Mutating a minibinder against an Actinomycetota nucleotidase

Our target is a nucleotidase from Actinomycetota, or possibly one domain of it: MKIGLDLDGVLCDLGPGVSARIAERFGLATHPATWRSYDLRRLDLGLPEDRFGAFLDEIFADSDLYGEAPVTCGAVSGVAQLRAAGHTVVGITARHAHLADVTTRWLAARGLALDSVHHTQVGTKAQVAAALGVEATVEDNPSEAELLAEVCRSYLLDHPYNRDVVLRRARRIHSWDELVGRLCQLRLFA

We start from this 83-residue minibinder: GDSTRLRVVDPDEASPRILNEAEHILNEVRKEVKRSFGLPASAPVDVEATLEPLGDVWVLDIEVTFEKDGRQRIYVFAEIPAN

Here is the predicted structure of the unmutated complex.
Amino acid sequence: MKIGLDLDGVLCDLGPGVSARIAERFGLATHPATWRSYDLRRLDLGLPEDRFGAFLDEIFADSDLYGEAPVTCGAVSGVAQLRAAGHTVVGITARHAHLADVTTRWLAARGLALDSVHHTQVGTKAQVAAALGVEATVEDNPSEAELLAEVCRSYLLDHPYNRDVVLRRARRIHSWDELVGRLCQLRLFA
Amino acid sequence: GDSTRLRVVDPDEASPRILNEAEHILNEVRKEVKRSFGLPASAPVDVEATLEPLGDVWVLDIEVTFEKDGRQRIYVFAEIPAN
Repeated sequence: MKIGLDLDGVLCDLGPGVSARIAERFGLATHPATWRSYDLRRLDLGLPEDRFGAFLDEIFADSDLYGEAPVTCGAVSGVAQLRAAGHTVVGITARHAHLADVTTRWLAARGLALDSVHHTQVGTKAQVAAALGVEATVEDNPSEAELLAEVCRSYLLDHPYNRDVVLRRARRIHSWDELVGRLCQLRLFA
Repeated sequence: GDSTRLRVVDPDEASPRILNEAEHILNEVRKEVKRSFGLPASAPVDVEATLEPLGDVWVLDIEVTFEKDGRQRIYVFAEIPAN
């Protein structure tokens, strides 16, 4: 089948880079495992909202944040297993288009062999997934996962920052191993 | 013992035929797991599934959990024609 993967929070772990930059700019230690909102602006860090918002805009435009990021646990082996099972694996990302070059280099450097990568806007991933003929998707953003659930099998990869969200159609998965299990199913009936 | 949990997305759209076929598939999956893994008939096998409409089919996404040399978890996927 054709599988659509988000990059950030699914393949790419931006948590350490964001945490380090908060510490550098504001002198505040915070760990991604304590973040309880997908929207970082809603974290109660005691920072002025306008300064923190502008800071977030700045760092998420910075290619180095993405180029230096570690992979999500299990992603390299998981993508390899999906492809070995005969699936087509495509990236569908809301990363701004100016990040395409760092994204391509990062995927290559980390051994993440995707068949293609599609840059789109937040809120349009479902239309892109449908146009590509994607049959299953993986997201870390609950709102995007629910929109995608209208057009395909939609999975939300569990993280501390999305754990408290109750899903309507999208399905929560707790690891790349679980995802591989669900998409590389054993045939029990002829 | 055995447990079955079926979640139905958009349940007002699911005809009795769809619901009955889904239950039949879940029962057959449990039986096949017991046969394939050599489990006694009394062995607890838990089945958890989601049934949802997708285009011209209903998809049934199944997770089966049981004990055999440690905890085992397998996944089964099925489609039921909407018409």

The site on the target includes an arginine-rich surface, with Arg153 and Arg171 on strands and Arg168 and Arg169 in a loop. It also takes in a helix bearing Glu178, Gly181 and Arg182, and a tail with the hydrophobic Leu188 and Phe189. All the structures and binding outcomes here are computed, and none has been measured.

We begin with L54D and Y75F. Against the starting design, this variant is predicted to lose on affinity. The binder's Leu54 originally rests on target Cys152, and its Tyr75 on Gly181, Arg182 and Gln185. The variant cannot be placed reliably, and we cannot apportion the blame.

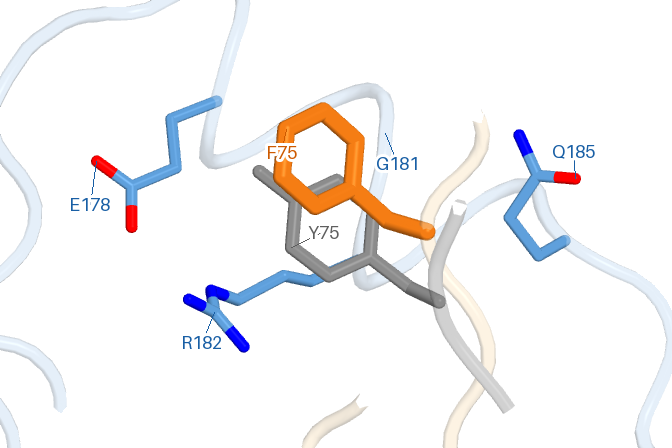
Y75F beside target Glu178, Gly181, Arg182 and Gln185, with the old side chain gray, the new one orange and target residues blue. Each close-up shows one of several predicted models, with close polar atoms joined by dashes; a bond that most other predictions lack is treated as absent in the text.

There is reason to expect that S36R with T50D makes binding much stronger. Binder Ser36 has no steady partner, whereas arginine hydrogen-bonds to the backbone of target Arg187. At position 50, aspartate turns a hydrogen bond with target Arg171 into a salt bridge with packing. Matching that positive charge plausibly helps, though either mutation could contribute. We carry both forward.

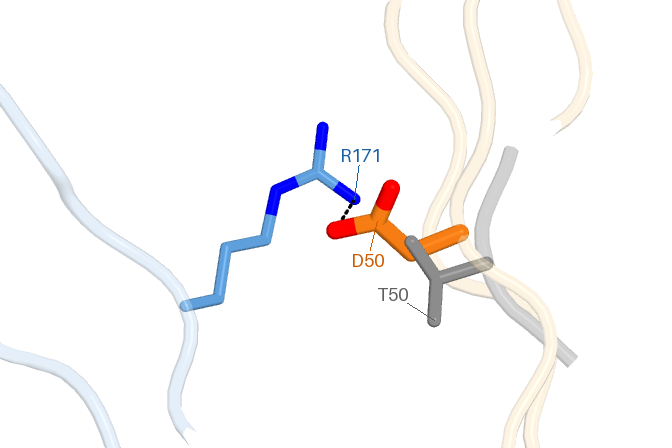
T50D beside target Arg171.

For variant A49K, L54P and V76S, predicted affinity is far below the best design so far, and no dependable complex emerges. Lysine puts positive charge near target Arg171, proline may distort the strand facing Val151 and Cys152, and serine removes a hydrophobic partner for Leu188. Any of these could matter.

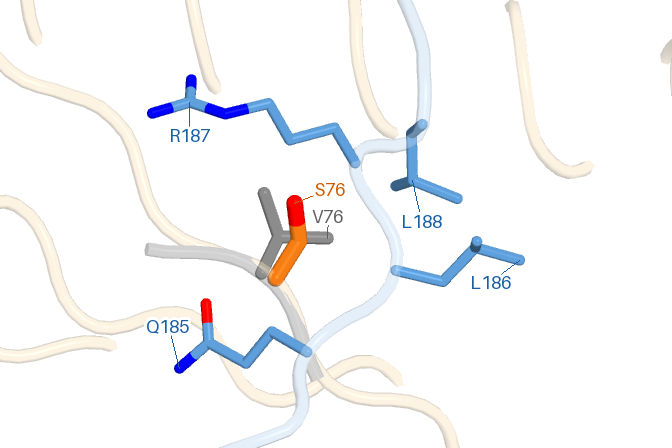
V76S with target Gln185, Leu186, Arg187 and Leu188.

Against the best design so far, Y75Q loses heavily on computed affinity. The binder's tyrosine lies across target Glu178, Gly181 and Arg182. Glycine has no side chain, so it probably leaves a shallow patch that a broad ring covers well. With glutamine, the binder's placement becomes uncertain.

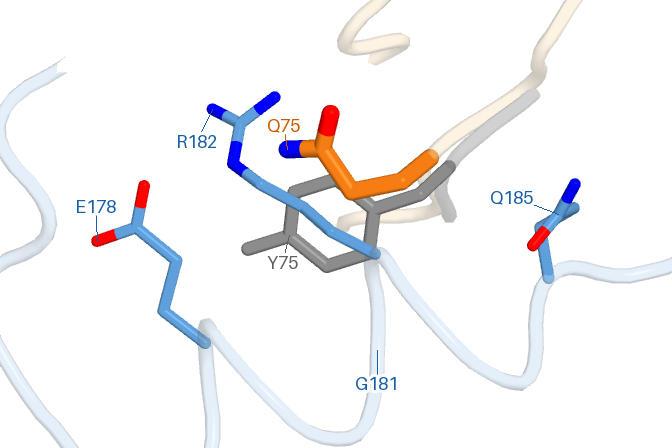
Y75Q laid onto the earlier design's pose, with target Glu178, Gly181, Arg182 and Gln185.

We can expect R7Y with R36I to make binding much weaker. These binder arginines hydrogen-bond to the target backbone, at Arg168 and Arg187 respectively. Isoleucine's side chain cannot do that, and tyrosine has a different geometry, but without a trustworthy model of the variant this remains an inference.

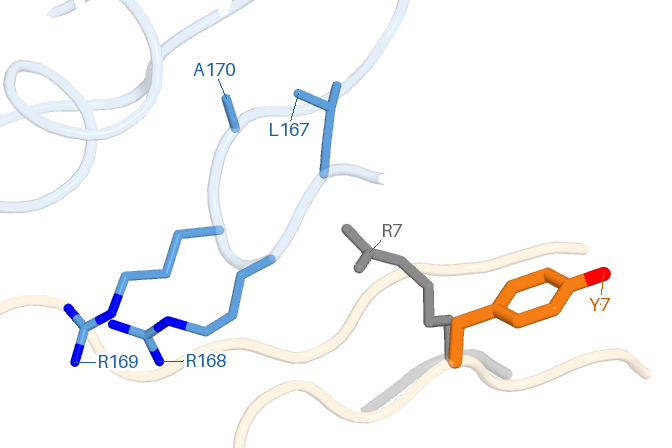
R7Y with target Leu167, Arg168, Arg169 and Ala170.

For variant R36Q, E52Q and R71P, predicted affinity is far higher than for the best design so far. Binder position 36 trades its bond to target Arg187 for packing against Leu188. Binder Glu52 only grazes target Arg169, while glutamine, which can donate a hydrogen bond, engages its backbone. Position 71 has no steady contact either way, and binder Val9 leaves Arg169. All three mutations go forward, their separate contributions unknown.

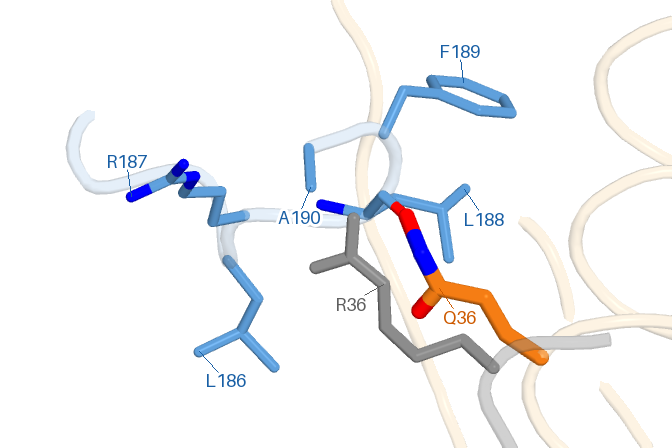
R36Q with the target stretch from Leu186 to Ala190.

Against this new best design, E32V with V76Y loses on modelled affinity. Binder Tyr76 settles against target Leu188, which valine only brushes, and further contacts appear with Leu188 and Gln185. However, binder position 32 loses its hold on target Phe189. That may outweigh the additions, though the contacts do not settle it.

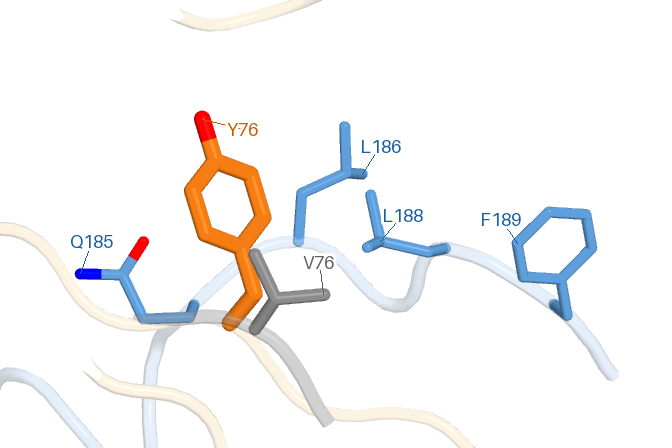
V76Y with target Gln185, Leu186, Leu188 and Phe189.

There is reason to expect that Q52H with L54Q weakens binding greatly. Binder His52 finds no steady partner, and both it and neighboring Pro53 lose hydrogen bonds to target Arg169. Binder Gln54 gives up target Val151, keeps Cys152 and bonds to the Arg153 backbone. That bond and renewed packing by binder Val9 apparently fail to compensate.

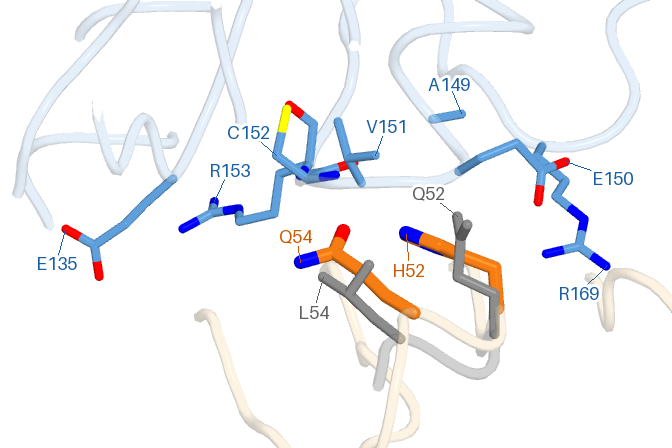
L54Q and Q52H with target residues including Val151, Cys152, Arg153 and Arg169.

For variant L54F, Y75Q and F77Y, computed affinity is far below the best design so far, with no reliable bound arrangement. The replaced residues cover the target's Val151 and Cys152, its helix around Gly181, and its Arg153 and Gln185, respectively. Y75Q fares badly alone, so it may be enough to explain this.

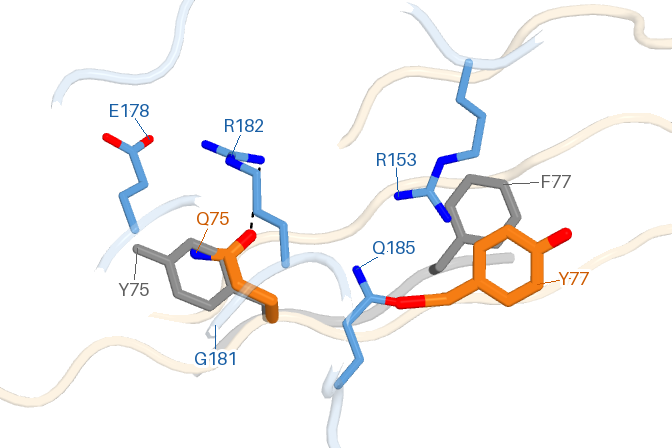
Y75Q and F77Y with target Arg153, Glu178, Gly181, Arg182 and Gln185.

Against the best design so far, D61N is predicted to lose badly on affinity. Binder Asp61 forms a salt bridge with target Arg182, a hydrogen bond with Tyr155 and a backbone hydrogen bond with Arg171. Asparagine keeps only the Tyr155 bond. Since the two side chains are almost the same size, the charge is probably what matters.

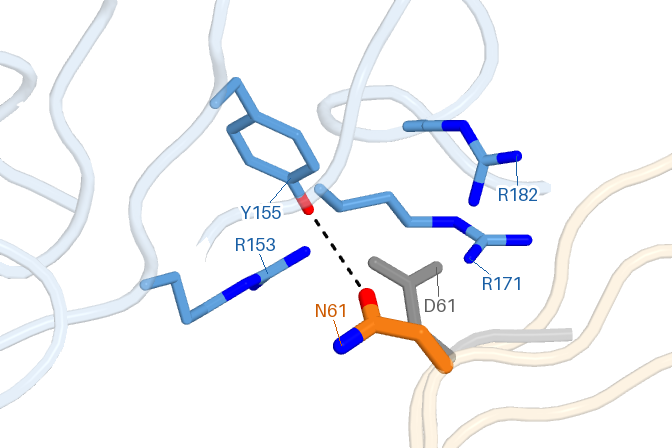
D61N with target Arg153, Tyr155, Arg171 and Arg182.

We can expect L54F alone to make binding weaker. The ring keeps leucine's contacts with target Val151 and Cys152 and adds Arg153. Elsewhere, binder Arg7 and Val9 gain contacts, but Asp10 loses its salt bridge to target Arg168 and Pro53 its bond to target Arg169. The extra bulk may shift the interface unfavorably.

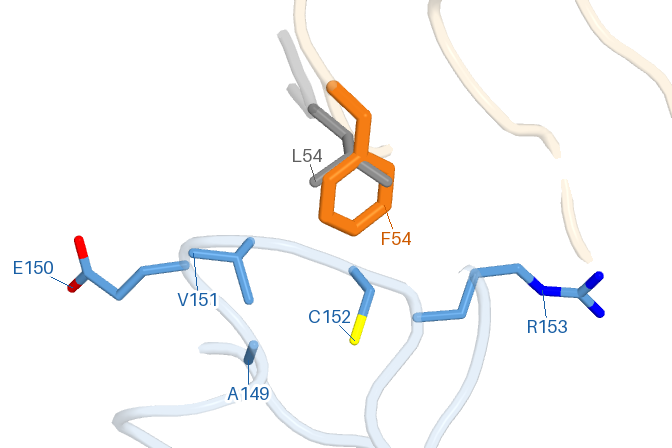
L54F with the target stretch from Ala149 to Arg153.

For variant Q52R, predicted affinity is higher than for the best design so far. Glutamine bonds to the backbone of target Arg169 alone, while arginine also reaches those of Ala149 and Cys152 and leans against Ala149 and Arg169. Its length and multiple donors seem to suit these backbone carbonyls, despite the positive charges nearby. Binder Pro53 loses its bond to Arg169, while binder Phe77 gains one to target Gln185. We keep Q52R.

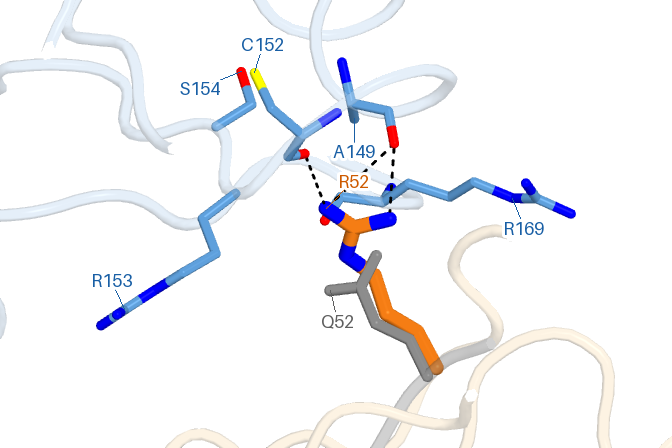
Q52R with target Ala149, Cys152, Arg153, Ser154 and Arg169.

Against that design, E28R roughly ties on modelled affinity. Binder Glu28 only skims target Phe189, and arginine makes no lasting contact, so reversing the charge probably has little to disturb. Glu28 stays.

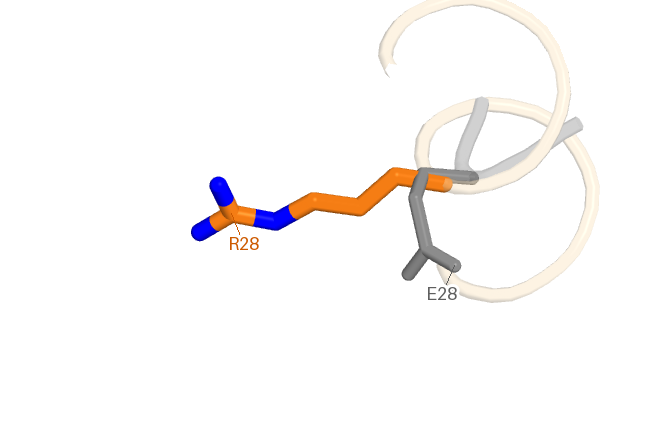
E28R, with no target residue close enough to be drawn.

There is reason to expect that R52W makes binding much weaker. Tryptophan rests against target Arg153 but gives up arginine's bonds to the Ala149, Cys152 and Arg169 backbones. A rigid ring with a single donor seems a poor substitute, even though binder Asp61 gains a salt bridge to target Arg171.

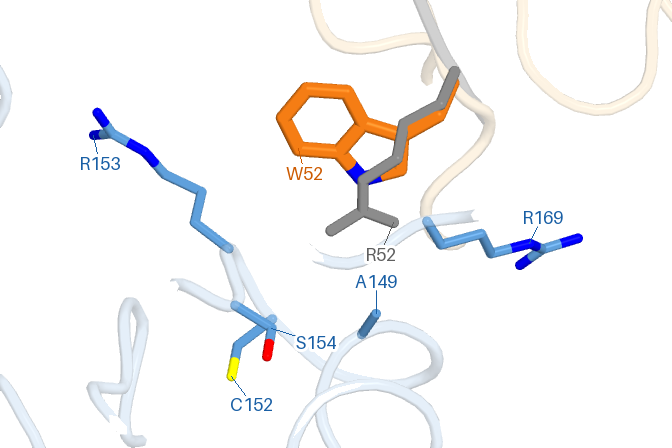
R52W with target Ala149, Cys152, Arg153, Ser154 and Arg169.

For variant F77D, computed affinity is far below the best design so far. Aspartate retains phenylalanine's contacts with target Arg153 and Gln185 and even adds a salt bridge to Arg153. But binder Arg52 lets go of target Ala149 and Cys152. Losing the ring and disturbing that network probably cost more than the charge pair returns.

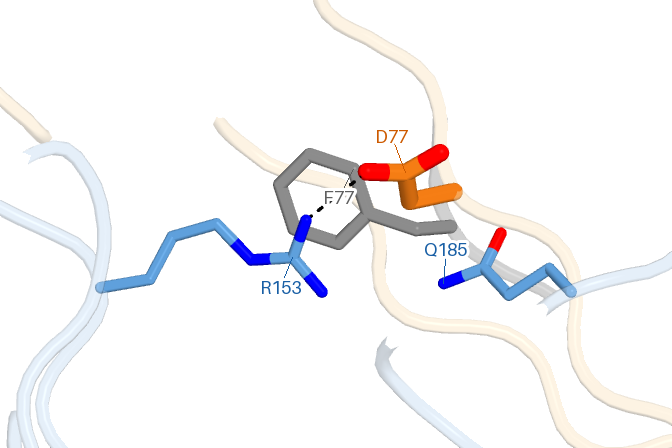
F77D with target Arg153 and Gln185.

Against the best design so far, Y75M loses heavily on predicted affinity and yields no convincing complex. Methionine is hydrophobic but flexible, so, taken with the glutamine result, this suggests that target Glu178, Gly181 and Arg182 prefer tyrosine's flat shape.

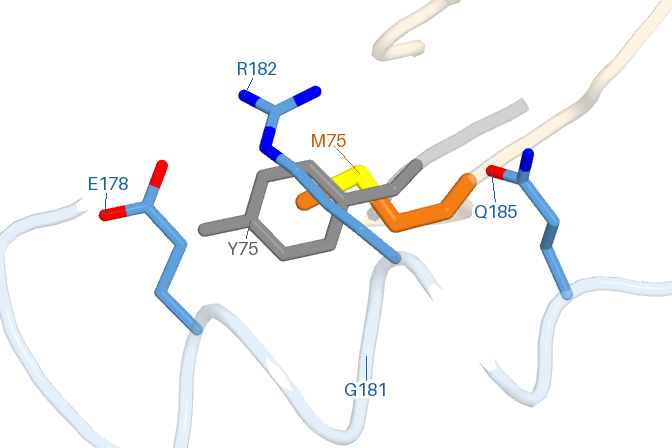
Y75M with target Glu178, Gly181, Arg182 and Gln185.

We can expect D50T, R52E and F77E together to make binding far weaker. The variant's placement is uncertain, so we reason from the old contacts. Threonine cannot form the salt bridge to target Arg171, glutamate at 52 cannot donate to backbone carbonyls, and glutamate at 77 removes the ring lying against target Arg153.

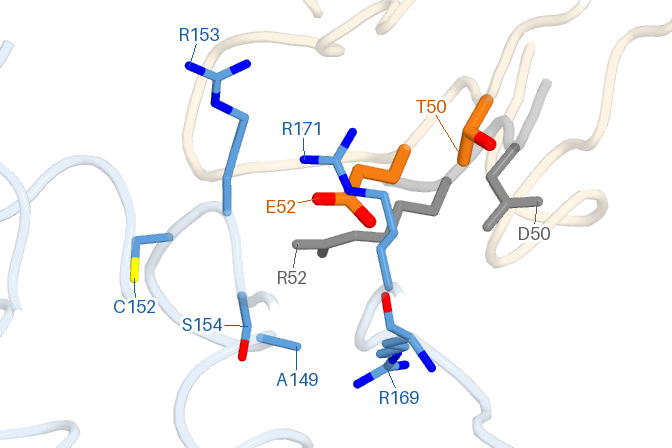
R52E and D50T with target Ala149, Cys152, Arg153, Ser154, Arg169 and Arg171.

The best design overall is the Q52R variant, which differs from the start by S36Q, T50D, E52R and R71P and is predicted to bind far better: GDSTRLRVVDPDEASPRILNEAEHILNEVRKEVKRQFGLPASAPVDVEADLRPLGDVWVLDIEVTFEKDGPQRIYVFAEIPAN

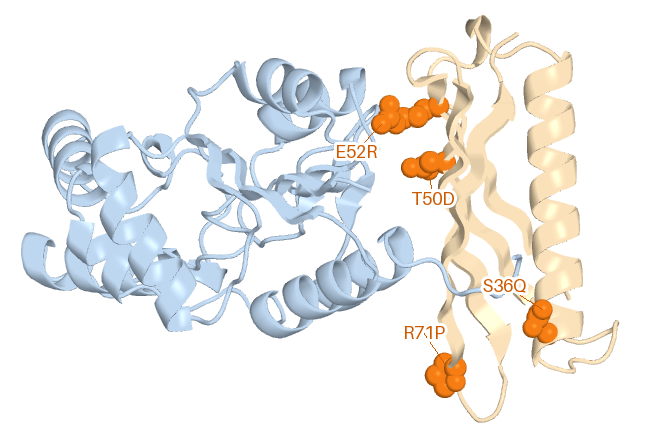
The whole final complex, with the target pale blue, the binder pale orange and the side chains that differ from the start as orange spheres.

So what does this target want? The predictions favor aspartates at binder positions 50 and 61, facing target Arg171 and Arg182, and an arginine at 52 to reach the backbones of target Ala149, Cys152 and Arg169. Around these, they favor the binder's Leu54 on target Val151 and Cys152, its Tyr75 over the helix at Gly181, and its Phe77 against Arg153.

In the favored model, binder Arg7 and Asp10 also hold the target's Arg168 loop, while binder Glu32 and Gln36 meet the tail at Phe189 and Leu188. Single mutations support the choices at 52, 54, 61, 75 and 77, whereas Gln36, Asp50 and Pro71 are supported only in combinations.

The predictions argue against neutralizing the binder's Asp61, enlarging Leu54 to a ring, trading Arg52's donors for bulk, or removing the rings at 75 and 77. And although this site is rich in arginine, they favor negative charge only in particular places, since a new salt bridge may not repay the packing and hydrogen bonds it displaces.